Our target is a DUF306 domain-containing protein from Corynebacterium: MKRLVVAGAALGLAACSPAPPVWQVVAVYTAPDTPGDVPDRANVSIDGSKLTGSTGCGKVEGDVTVTEDTLTVNEISFADTAGCEGAARYTHDQLASLVVPEATFRINNVSDTEKVLTLEGDDVNEPSIRVMML

Our starting binder is this nanobody, numbered sequentially along its chain: EVQLVESGGGLVQPGGSLRLSCAASGFKYPPATMGWFRQAPGQEREFVALIIVATGTTDYEDSAKGRFTISRDNAKNTVYLQMNSLKPEDTGVYFCAATRYLTRLPSSYSYWGQGTQVTVSS

This is the structural model for those sequences.
Amino acid sequence: MKRLVVAGAALGLAACSPAPPVWQVVAVYTAPDTPGDVPDRANVSIDGSKLTGSTGCGKVEGDVTVTEDTLTVNEISFADTAGCEGAARYTHDQLASLVVPEATFRINNVSDTEKVLTLEGDDVNEPSIRVMML
Amino acid sequence: EVQLVESGGGLVQPGGSLRLSCAASGFKYPPATMGWFRQAPGQEREFVALIIVATGTTDYEDSAKGRFTISRDNAKNTVYLQMNSLKPEDTGVYFCAATRYLTRLPSSYSYWGQGTQVTVSS
């Protein structure tokens, strides 16, 4: 039966899959009237359930569940580099405080290259993270 | 509901030490920052120390540097303030507070304990 063989052919695509996109963190909004722009240092990439990246101060690794409109953090680890200070330190601390186990973000797909992740909760001013494809 | 319960205050002589504890419960997500504030009679609440829960980053007001240490037991969701070399100026009600923001500003803290009295007197 040709249809059973087609299922086997799908395995070959994993070896040729393009690298997942890398998303730069361009803003973190924690309060409605606070400027959120961040330096061009923090980035993340998601391959299946595996999240990897950097805050600029250290590596980020995690396990996430991603649908079209939500991202749930199952596990997350932020490595910290000694001597990281200033704006990069602040951005690192913001991300580590928002991207915590069991957090769920609603994804607004602004375009194919821009997303806004808003923390789900009861507050109208929940924090958000804006990312852009590199 | 979120609860912050302070303990460990008391009367000590100048040069003495106290360890304050703040047990936190009821958070859906961990707060970003937990802090200690002090209120002397007739004064506004003033920043003493904070810890960023996710990273352990700490910050202190100038007179506390070198004398006070804020720390956190992640397993118990409990924050401590070790206060050494206490001075009469340190007298006041010490409040534990929590917020989702990275800030020293008391107006930005959403959750407050009831406070614990610290009195430094000979």

All the structures and binding changes here are computed, not measured in the lab.

## Candidate 1

We begin with two binder replacements, P to V at position 30 and L to I at position 102. Provided both are present, the binder's hold is predicted to loosen sharply.

In the starting design, our first template, P30 in CDR1 only grazes target V100, while L102 in CDR3 rests against the target's helical residues Y90, D93 and Q94. The variant has no reliable pose, and we cannot yet tell which replacement is responsible.

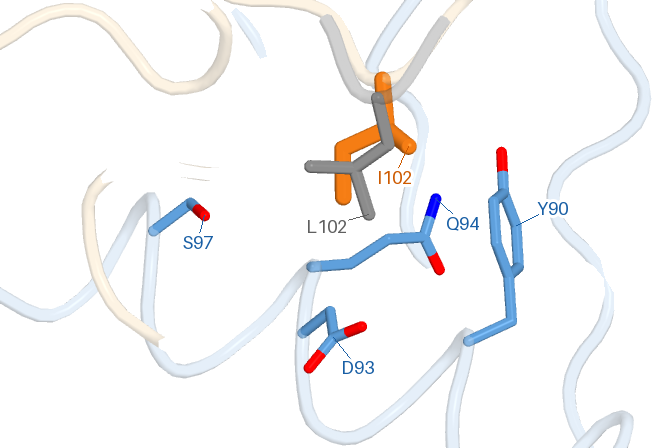
L to I at position 102, with the old side chain gray, the new one orange, and target Y90, D93, Q94 and S97 blue. Only one of the repeated predictions is pictured each time, with dashes for its possible hydrogen bonds; the text goes by what most predictions agree on, which may be fewer bonds.

## Candidate 2

Now take L to I at position 102 alone. This variant is expected to bind about as well as the template, which stays unchanged.

Isoleucine, equally large and hydrophobic, meets the same target residues. That suggests the previous loss involved replacing P30, whose ring may help shape CDR1.

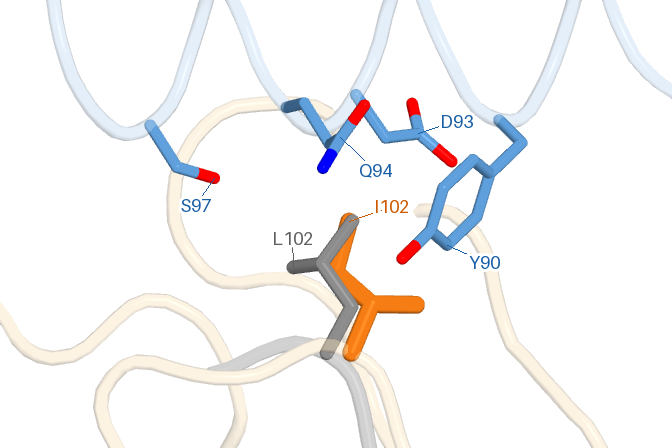
L to I at position 102, beside target Y90, D93 and Q94.

## Candidate 3

Next come T to R at position 55 and Y to Q at position 101. The prediction places this pair far below the template.

T55 in CDR2 lies against target D93 and hydrogen bonds to it, while Y101 in CDR3 leans on target T30 and A31. You might expect arginine to suit an aspartate, but no dependable pose emerges, and either replacement could be at fault.

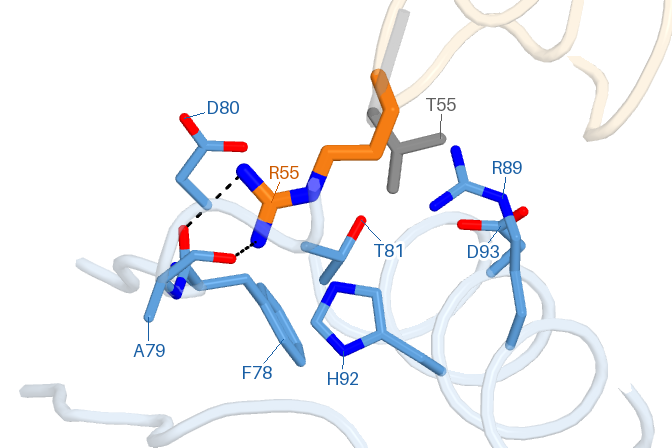
T to R at position 55, with target residues including R89, H92 and D93.

## Candidate 4

What about L to P at position 102? It appears to impair predicted binding severely.

Leucine's contacts with target Y90, D93 and Q94 give way to an uncertain pose. Since isoleucine is tolerated here, the likely trouble is proline's shorter reach or its restriction of the CDR3 backbone.

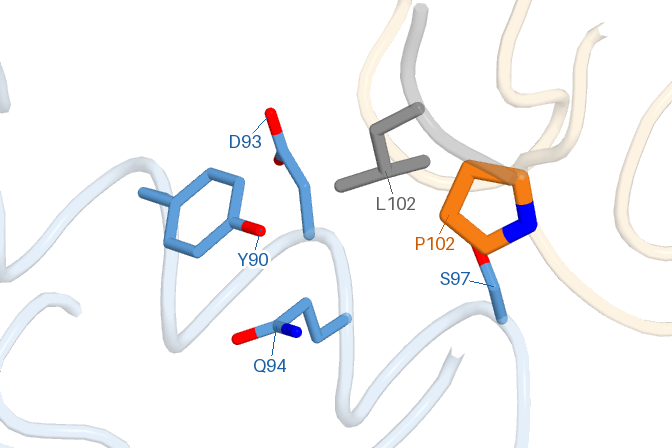
L to P at position 102, near target Y90, D93 and Q94.

## Candidate 5

With Y to H at position 29, the binder's modelled grip loosens.

Y29 in CDR1 sits against target A103 and L119, a nonpolar patch on the strands. Histidine is smaller and more polar, so it may cover that patch less well, although its placement is too uncertain to say.

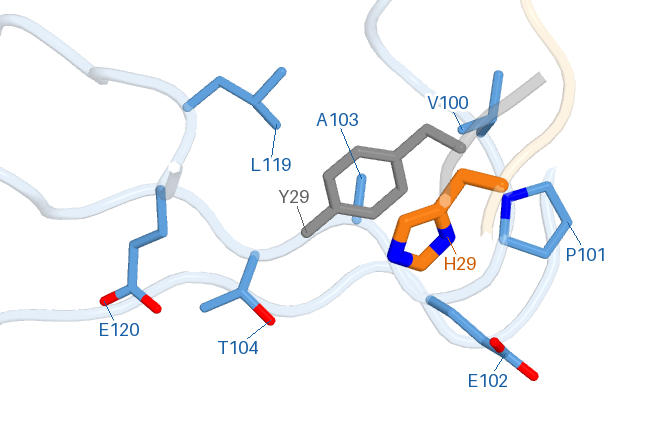
Y to H at position 29, with target residues including A103 and L119.

## Candidate 6

The variant with Y to D at position 101 is expected to bind more strongly than the template, and takes its place.

Aspartate keeps tyrosine's contacts with target T30 and A31 and adds a hydrogen bond to T30. A short acceptor plausibly suits this loop better than a large ring. Elsewhere, binder Y29 gains contact with target V100 and a hydrogen bond to the backbone of target E120. Binder R100 meets target L98 but loses its salt bridge to target E126, so the benefit may not be purely local.

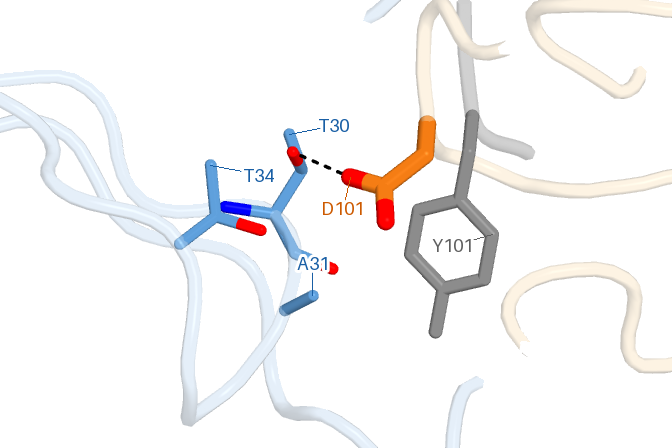
Y to D at position 101, beside target T30, A31 and T34.

## Candidate 7

Here L to I at position 102 returns, together with P to G at position 106. The computed comparison puts the pair above the template, and both carry forward.

I102 retains the contacts with target Y90, D93 and Q94, while position 106 in CDR3 makes no lasting contact with either side chain. Binder T57 regains a hydrogen bond to target D93 seen in the starting design, and binder R100 leaves target L98. Isoleucine alone is neutral on the earlier template, so glycine may help the loop settle, but we have no test of it alone.

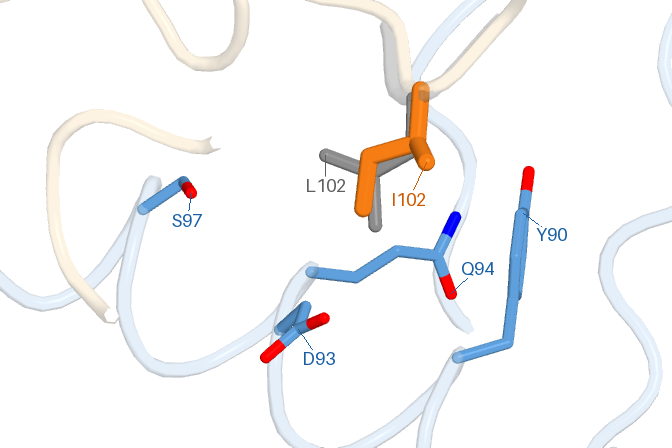
L to I at position 102, alongside target Y90, D93, Q94 and S97.

## Candidate 8

T to W at position 55 appears to weaken modelled binding drastically.

Threonine offers target D93 both a hydroxyl and a compact surface. Tryptophan yields no trustworthy pose, perhaps because its bulky rings cannot reproduce that close hydrogen bond.

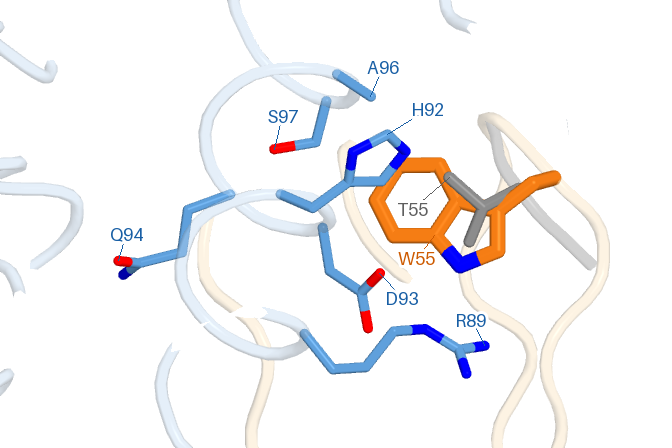
T to W at position 55, with target residues including H92, D93 and A96.

## Candidate 9

Given T to N at position 55, the binder's hold is predicted to slacken greatly.

Asparagine is fairly small and can donate a hydrogen bond, yet the complex has no convincing arrangement. The contact with target D93 seems to need more than polarity, possibly threonine's particular reach and branched shape.

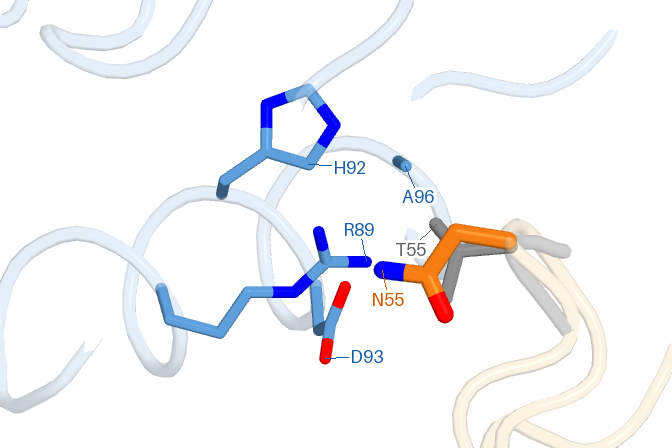
T to N at position 55, laid onto the earlier design's pose near target R89, H92, D93 and A96.

## Candidate 10

Consider Y to K at position 29 with R to L at position 100. This variant is expected to bind far more weakly than the template.

In the template, Y29 covers target A103 and L119, while R100 in CDR3 touches target P127 and again forms its salt bridge with target E126. Lysine brings charge to a nonpolar patch, and leucine cannot make the bridge. Either could explain why the pose becomes uncertain.

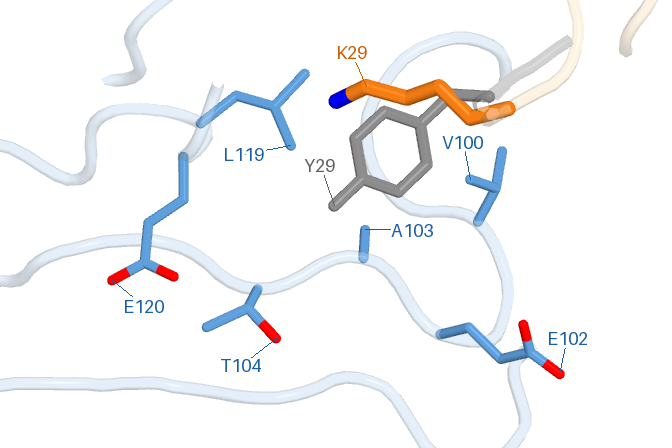
Y to K at position 29, overlaid on the earlier design's pose near target A103 and L119.

## Candidate 11

For I to V at position 52, the prediction comes out above the template, so valine carries forward.

This CDR2 residue touches target D93 before and after, and binder D101 renews its packing against target T30. Trimming one carbon may let the binder sit more comfortably on the helix, though the local contacts do not explain the gain.

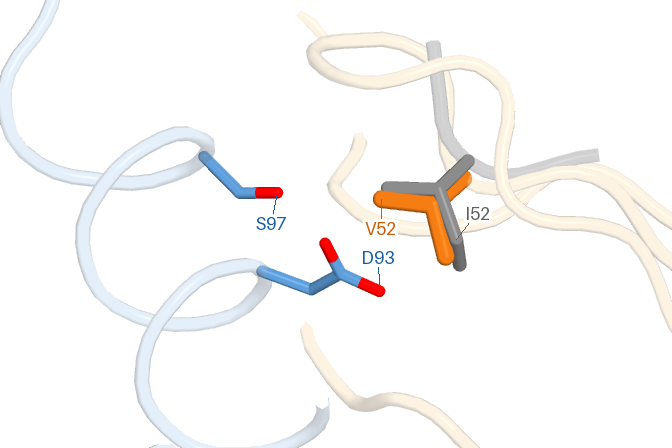
I to V at position 52, near target D93 and S97.

## Candidate 12

Now we pair T to H at position 57 with D to F at position 101. Together they appear to damage predicted binding badly.

In CDR2, position 57 trades its hydrogen bond to target D93 for contact with target R89. F101 lies against target T30 and A31 but lacks aspartate's hydrogen bond to T30. The salt bridge from binder R100 to target E126 also disappears. Packing seems a poor substitute for these polar links, but we cannot divide the blame.

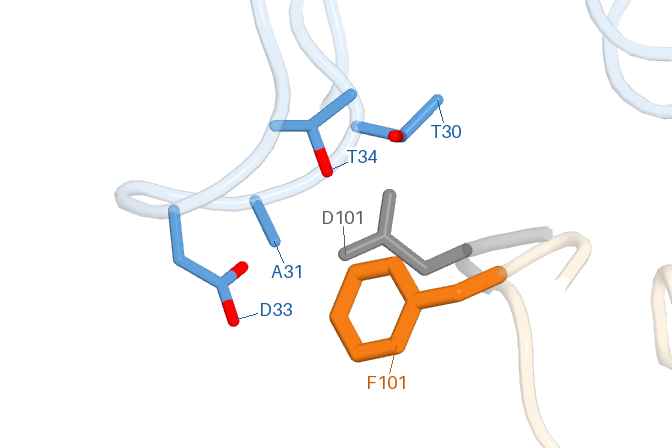
D to F at position 101, beside target T30, A31, D33 and T34.

## Candidate 13

Provided T to K at position 55 is present, the computed hold is far looser.

Lysine could in principle replace threonine's hydrogen bond to target D93 with a salt bridge, but no reliable pose results. Opposite charge apparently cannot make up for a long, flexible side chain here.

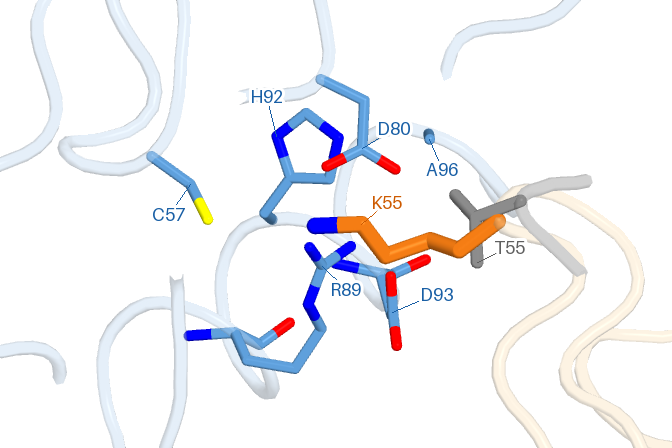
T to K at position 55, superimposed on the earlier design's pose near target D80, H92 and D93.

## Candidate 14

The variant combining Y to F at position 29 and R to Y at position 100 is predicted to bind much more weakly than the template.

Phenylalanine keeps a ring for target A103 and L119 but drops the hydroxyl. Tyrosine lacks the charge that pairs binder R100 with target E126. That charge is a tempting explanation, but the pose is unresolved and neither replacement is tested separately.

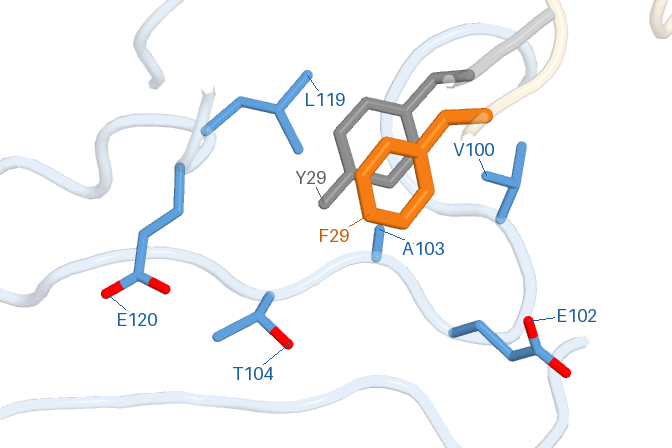
Y to F at position 29, with target residues including A103, L119 and E120.

## Candidate 15

Modelling A to S at position 54 places it far below the template.

A54 in CDR2 nestles against target A96. Serine keeps that contact and adds hydrogen bonds to target S97 and the backbone of A96 and S97, while binder D101 gains one to the backbone of target A31. These contacts do not explain the loss. Perhaps taking the hydroxyl out of water costs more than the new bonds repay.

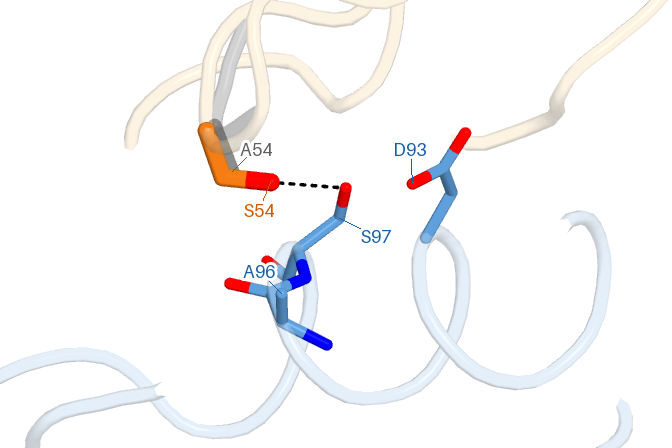
A to S at position 54, beside target D93, A96 and S97.

## Candidate 16

T to H at position 55 appears to reduce predicted binding steeply.

Histidine hydrogen bonds to target H92 and rests against H92 and A96, but gives up threonine's contacts with target D93. The bridge between binder R100 and target E126 goes too. As with the other replacements here, threonine's fit to D93 seems hard to match.

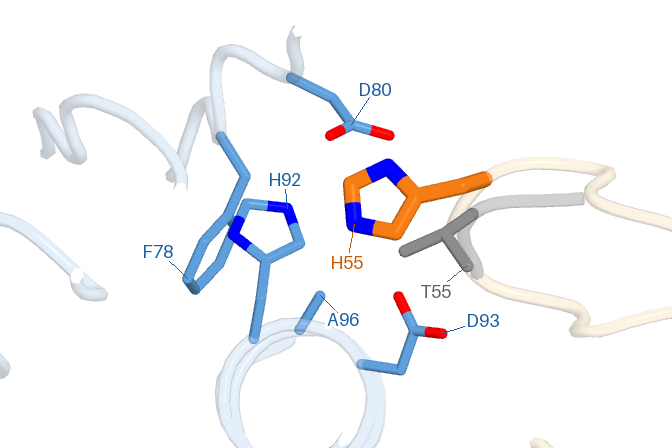
T to H at position 55, with target residues including H92, D93 and A96.

## What this target wants

The best design is candidate 11, predicted to bind far better than the start. It carries I to V at position 52, Y to D at position 101, L to I at position 102 and P to G at position 106, and its interface is modelled with confidence.

Here is its sequence: EVQLVESGGGLVQPGGSLRLSCAASGFKYPPATMGWFRQAPGQEREFVALIVVATGTTDYEDSAKGRFTISRDNAKNTVYLQMNSLKPEDTGVYFCAATRDITRLGSSYSYWGQGTQVTVSS

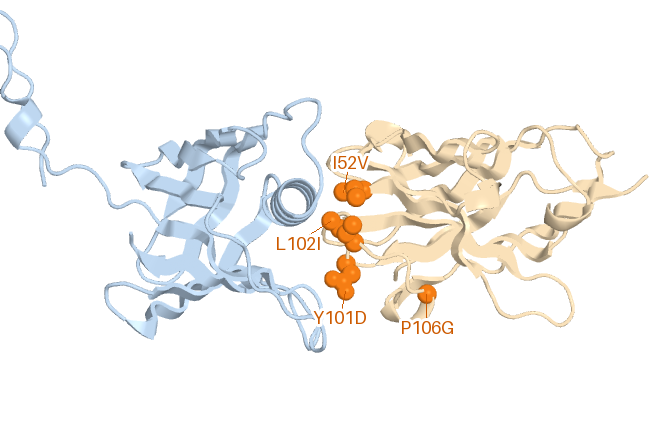
The whole final complex, with the target pale blue, the binder pale orange and the side chains that differ from the start as orange spheres.

The predictions favor compact CDR2 side chains along the target's helix: threonines at 55 and 57 hydrogen bonding to target D93, valine at 52 beside it, and alanine at 54 against target A96. In CDR1, they favor tyrosine at 29 over target A103 and L119, and probably proline at 30. In CDR3, they favor aspartate at 101 for target T30 and a branched hydrophobic residue at 102 against target Y90, D93 and Q94. Arginine at 100, facing target E126, and glycine at 106 look worth keeping, although neither is tested alone.

They argue against larger side chains at 55, even polar or positive ones, and against serine at 54, histidine at 29 and proline at 102. On this surface, an extra hydrogen bond or a complementary charge is no guarantee of better predicted binding, and the side chain's size and shape seem to matter just as much.